# Shaping a nanobody against a HicB family protein

The nanobody covers a surface of strands, adjoining loops and a helical stretch on a bacterial HicB family protein. All binding effects described here, like the structures, come from computer prediction and not from experiment.

Target sequence: MAKRAKKYTATVERDEAGWWVATVHGIVGVHTQGRTLEQVRERVREALAAARPGAILGEVVIKPQDLGALLRKVQAARQRAKKQDAEAQKLLRLAARELKAKGVGRRDAGELLGVSFQRVQQLVDE

Starting nanobody: QVKLEESGGGLVQAGGSLRLSCAASERTVSTRVMAWFRQAPGAEREFVAVITAHRGRTYYADSVKGRFTISRDNAKVTVYLQMNNLKREDTAVYFCAVLKYSGVNFPEEFYAYWGQGTQVTVSS

Each candidate is built on and compared with the template, the best design so far. Target residues are labelled as such; all others belong to the nanobody, numbered sequentially rather than by an antibody scheme.

## p.His54Phe, p.Tyr101Asp and p.Asn105Val

What do these mutations in the binding loops CDR2 and CDR3 do?

Result: Predicted binding is stronger, and this candidate becomes the template.

Phe54 gives up histidine's hydrogen bond to target Glu13 and lies against target Glu13, Arg14, Asp15 and Val21. Asp101 trades tyrosine's packing against target Trp19 and Gln33 for a salt bridge with target Arg43. Val105 keeps the backbone hydrogen bond to target Gly29. No single mutation can be credited.

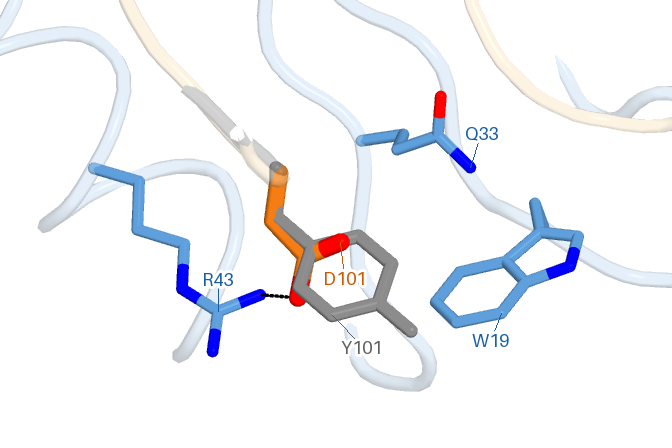
Close-up of p.Tyr101Asp, with the old side chain gray, the new one orange, and target Trp19, Gln33 and Arg43 blue. In every panel, a dashed line is a polar contact in that particular model; the text goes by what most predictions agree on, which may be fewer bonds.

## p.Thr52Leu

How does leucine fare at this CDR2 position?

Result: The modelled interaction gets much weaker, so the template stays.

Both residues only graze target His31. Elsewhere, Thr31 loses its hold on target Trp19, and Ser102 its hydrogen bond to target Thr32. The bulkier leucine may displace the neighbouring loops.

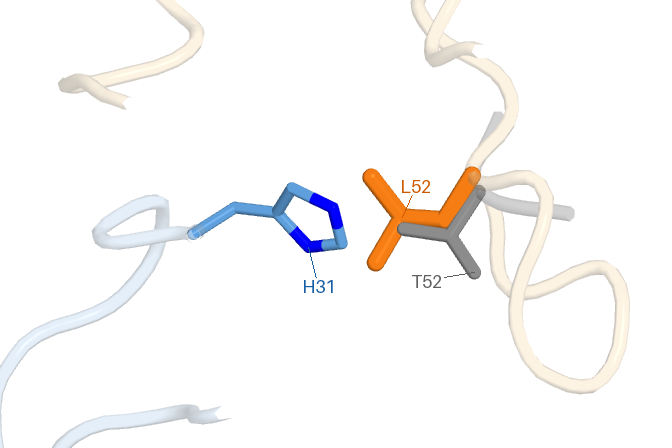
p.Thr52Leu beside target His31.

## p.Arg55Ser, p.Leu99Pro and p.Phe110Ile

What happens when these contact residues change together?

Result: Predicted affinity is far lower, and the candidate is dropped.

In the template, Arg55 forms a salt bridge with target Glu13 and a hydrogen bond with target Gln65. Leu99 rests against target His31, and Phe110 against target Ala50. The candidate cannot be placed reliably, so lost charge pairing or backbone strain from proline are only possible causes.

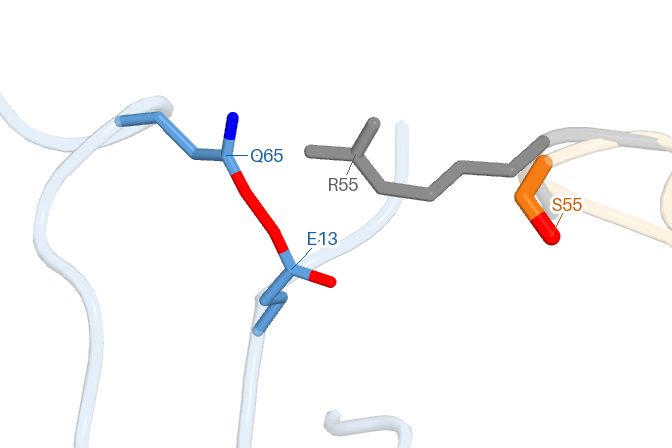
p.Arg55Ser overlaid on the template's pose, with target Glu13 and Gln65.

## p.Pro107Lys

Does a CDR3 position without steady target contact matter?

Result: The modelled interface improves, and Lys107 joins the template.

Lysine only brushes target Ala50, but Ser102 gains a hydrogen bond to the backbone of target His31. Removing the rigid proline may let the loop settle differently.

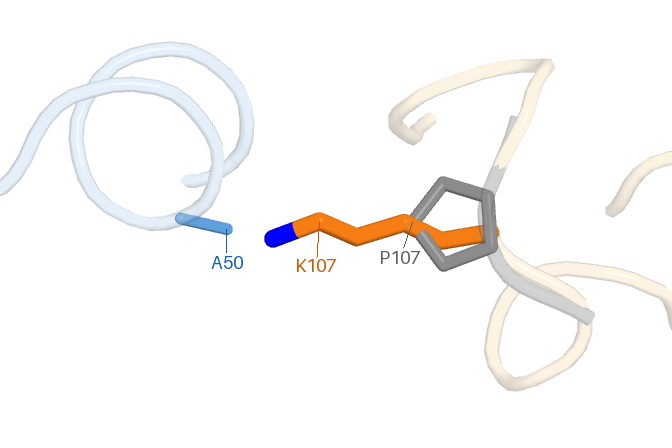
p.Pro107Lys beside target Ala50.

## p.Tyr59Arg, p.Asp101Glu and p.Gly103Arg

How do long, charged side chains fare here?

Result: Predicted binding is much weaker; the template is kept.

The template's Tyr59 touches target Val28, while Asp101 and Gly103 pair their backbones with target Gln33 and His31. No dependable binding arrangement emerges for the candidate. Arginine might crowd the backbone pairing at 103, though the mutations' effects cannot be separated.

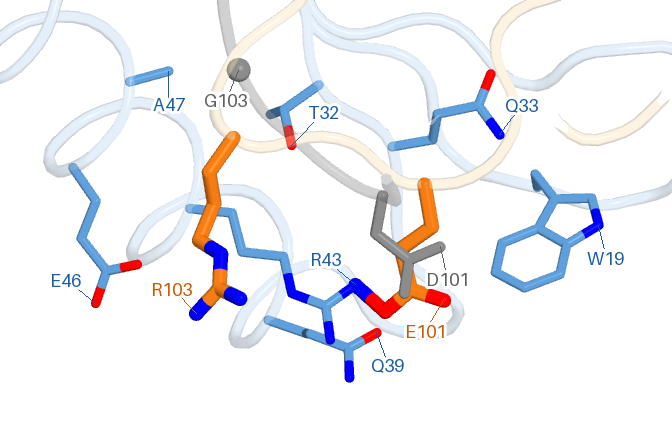
p.Gly103Arg and p.Asp101Glu with target Trp19, Thr32, Gln33, Arg43 and Ala47.

## p.Arg55Tyr

What follows from exchanging this CDR2 charge for a ring?

Result: Predicted affinity is lower, so Arg55 stays.

Tyrosine hydrogen-bonds to target Glu13 and Gln65 and leans on that glutamate, but the salt bridge is gone. Charge pairing appears to be worth more than these neutral contacts.

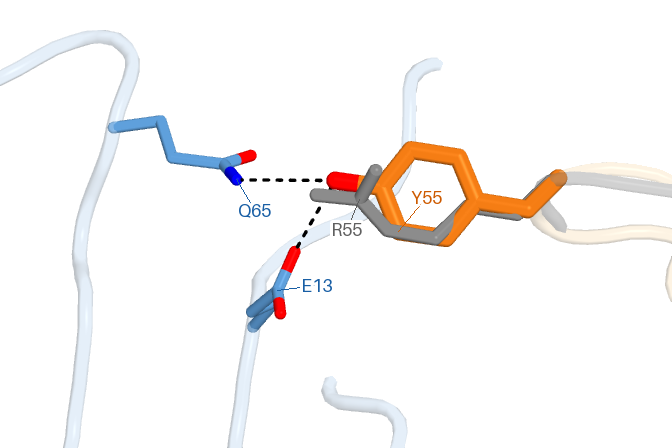
p.Arg55Tyr with target Glu13 and Gln65.

## p.Arg55Trp, p.Tyr59Leu and p.Ser102Pro

How does the interface respond to less polar residues?

Result: The modelled interface deteriorates sharply, and nothing is carried forward.

The candidate's placement is uncertain. In the template, Ser102 hydrogen-bonds to target Thr32 and the backbones of target His31 and Arg43. Proline cannot donate hydrogen bonds, nor can tryptophan form Arg55's salt bridge, and either may contribute.

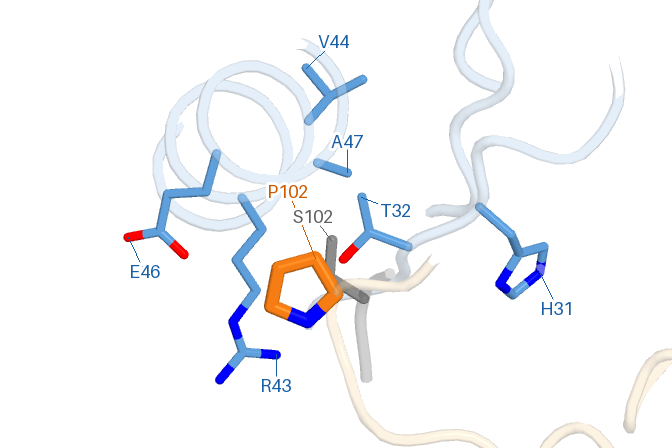
p.Ser102Pro with target His31, Thr32 and Arg43.

## p.Phe54Thr, p.Ser102Asn and p.Lys107Gln

What do neutral, polar replacements do at these positions?

Result: The modelled interaction gets far weaker, leaving the template unchanged.

Threonine removes the ring that covers target Glu13, Asp15 and Val21, and asparagine may be too large for serine's niche. Without a trustworthy model of this complex, both explanations are tentative.

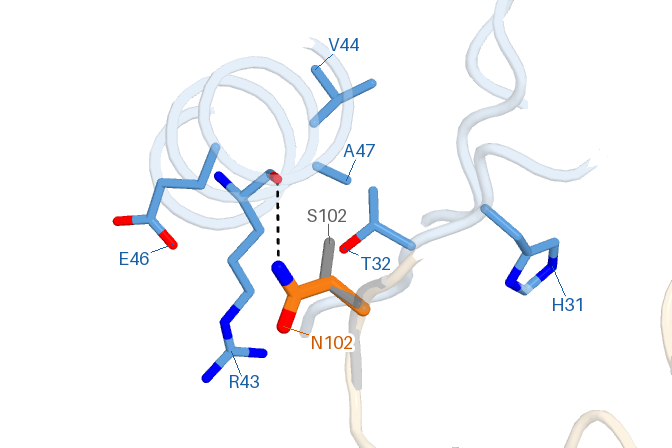
p.Ser102Asn with target His31, Thr32 and Arg43.

## p.Asp101Gln

What if position 101 carries a neutral amide?

Result: Predicted binding is about the same, and the template keeps Asp101.

Glutamine loses the salt bridge but still touches target Arg43, keeps the backbone bond to target Gln33 and reaches target Trp19. Ser102 loses its bond to target His31. The added packing may offset these losses.

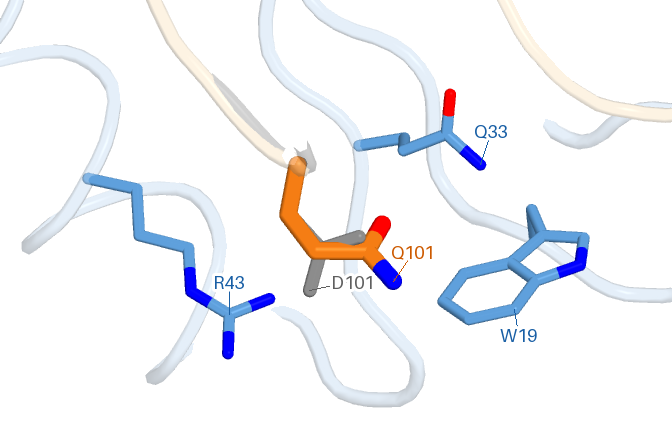
p.Asp101Gln with target Trp19, Gln33 and Arg43.

## p.Arg32Asp, p.Arg55Lys and p.Gly103Ser

What comes of one mutation in each binding loop?

Result: Predicted affinity is much lower; the candidate is set aside.

Lys55 preserves the salt bridge and Ser103 the backbone bond, but Asp32 brings a negative charge near target Asp15. Val29 takes over Thr31's contacts with target Trp19 and Gln33, and Leu99 leaves target His31. Charge repulsion and crowding at 103 are both plausible causes.

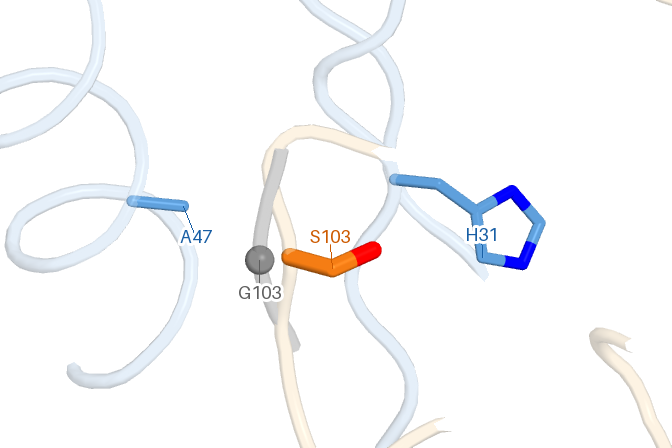
p.Gly103Ser with target His31 and Ala47.

## p.Val104Gln

How does a longer, polar side chain fare at this CDR3 position?

Result: The modelled interaction gets weaker, so Val104 remains.

Valine sits against target Ala50 and Ala51, whereas glutamine meets target Val30 and Ala51. Packing is also lost between Ser102 and target Arg43, and between Phe110 and target Ala50. This nonpolar patch seems to suit a compact hydrophobic residue.

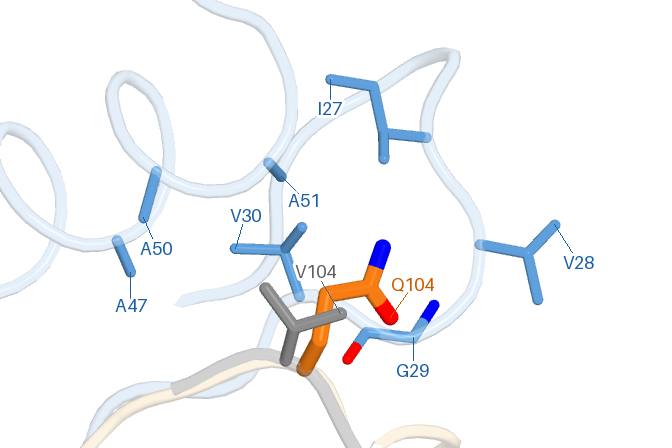
p.Val104Gln with target Val30, Ala50 and Ala51.

## p.Phe54His, p.Asp101Tyr and p.Ser102Gly

What happens when two starting residues return alongside a glycine?

Result: Predicted affinity is essentially unchanged, and the template stands.

His54 regains its hydrogen bond to target Glu13, and Tyr101 covers target Trp19, Gln33 and Arg43. Gly102 loses serine's hydrogen bonds, and Leu99 its contact with target His31. Gains and losses may cancel; in this combination, serine is dispensable.

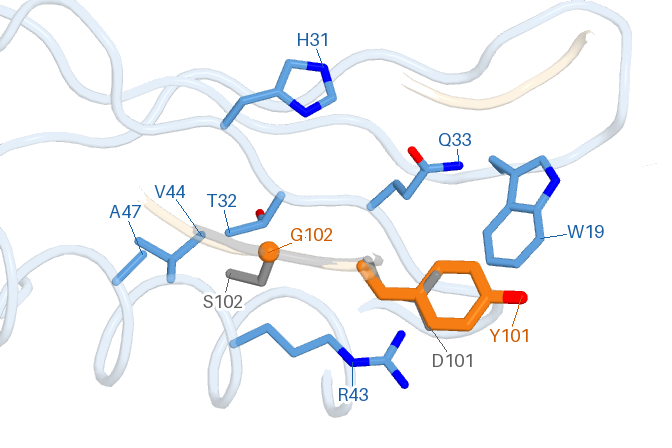
p.Asp101Tyr and p.Ser102Gly with target Trp19, Thr32, Gln33 and Arg43.

## p.Asp101Tyr, p.Ser102Asn and p.Gly103Ser

What is the effect of enlarging three consecutive CDR3 residues?

Result: The modelled interface deteriorates greatly, so none is adopted.

Tyr101 packs as before, and Ser103 keeps the backbone bond. Asn102 exchanges serine's hydrogen bonds for one to target Glu46. Since Tyr101 is tolerated in the previous candidate, suspicion falls on added bulk at 102, 103 or both.

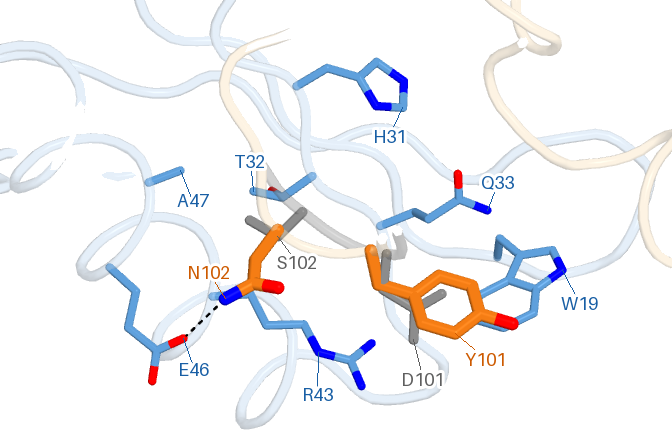
p.Asp101Tyr and p.Ser102Asn with target Trp19, Gln33, Arg43 and Glu46.

## p.Asp101His

How does histidine compare with aspartate here?

Result: Predicted affinity is higher, making this candidate the template.

His101 lies against target Trp19, Gln33 and Arg43 and retains the backbone bond. The salt bridge disappears, as does Ser102's bond to target His31. The ring's broader packing may outweigh both losses. Tyrosine makes the same contacts but is never tested alone, so the two rings cannot be compared directly.

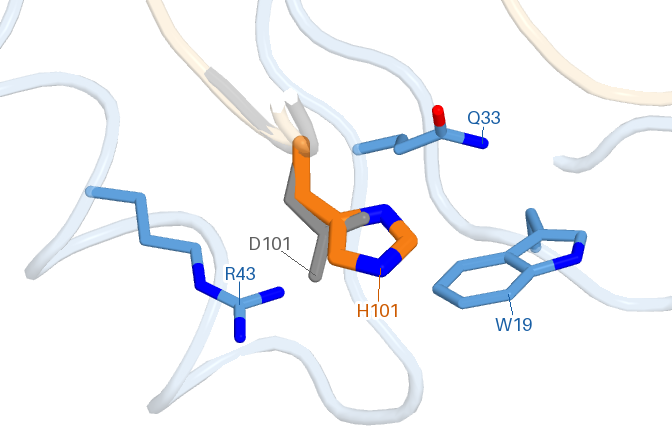
p.Asp101His with target Trp19, Gln33 and Arg43.

## p.Gly103Asn

What does a side chain at 103 do on its own?

Result: Predicted binding is far weaker, and Gly103 stays.

The backbone bond to target His31 survives, but Leu99 no longer touches that residue. This modest change hardly explains so large an effect. Every candidate replacing Gly103 fares much worse, suggesting tight space or a backbone shape that favors glycine.

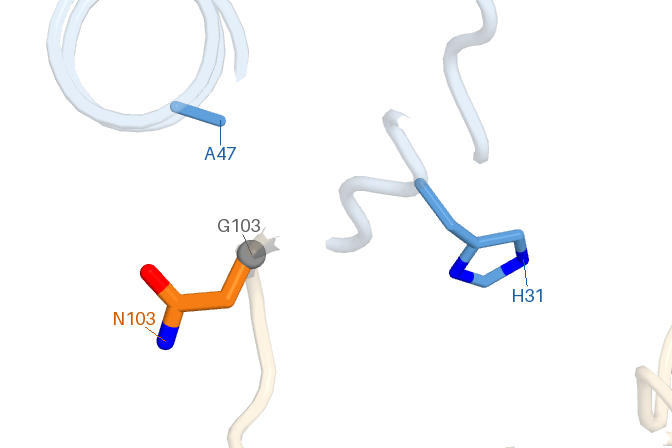
p.Gly103Asn with target His31 and Ala47.

## The resulting design

The best design carries p.His54Phe, p.Tyr101His, p.Asn105Val and p.Pro107Lys, and its predicted binding is much stronger than the starting nanobody's.

Final nanobody: QVKLEESGGGLVQAGGSLRLSCAASERTVSTRVMAWFRQAPGAEREFVAVITAFRGRTYYADSVKGRFTISRDNAKVTVYLQMNNLKREDTAVYFCAVLKHSGVVFKEEFYAYWGQGTQVTVSS

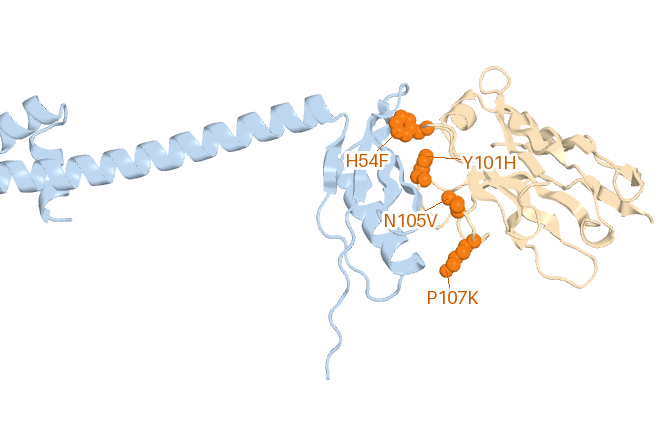
The whole complex, with the target pale blue, the nanobody pale orange and side chains that differ from the start as orange spheres.

## What this target wants from a binder

The predictions favor a CDR3 whose backbone at 101, 103 and 105 pairs with target Gln33, His31 and Gly29. Along it, they prefer histidine over aspartate at 101, a small residue at 102, glycine at 103 and compact, nonpolar valine at 104, with lysine over proline at 107.

Around this core, the favored design pairs a positive residue at 55 with target Glu13, with Phe54 alongside. Thr31 meets target Trp19, Val33 and Leu99 meet target His31, Tyr59 and Phe106 cover target Val28, and Phe110 touches target Ala50.

The predictions argue against any tested side chain at 103, leucine at 52, tyrosine at 55 and glutamine at 104. On weaker evidence, from combined mutations, they also disfavor asparagine or proline at 102 and a negative charge near target Asp15.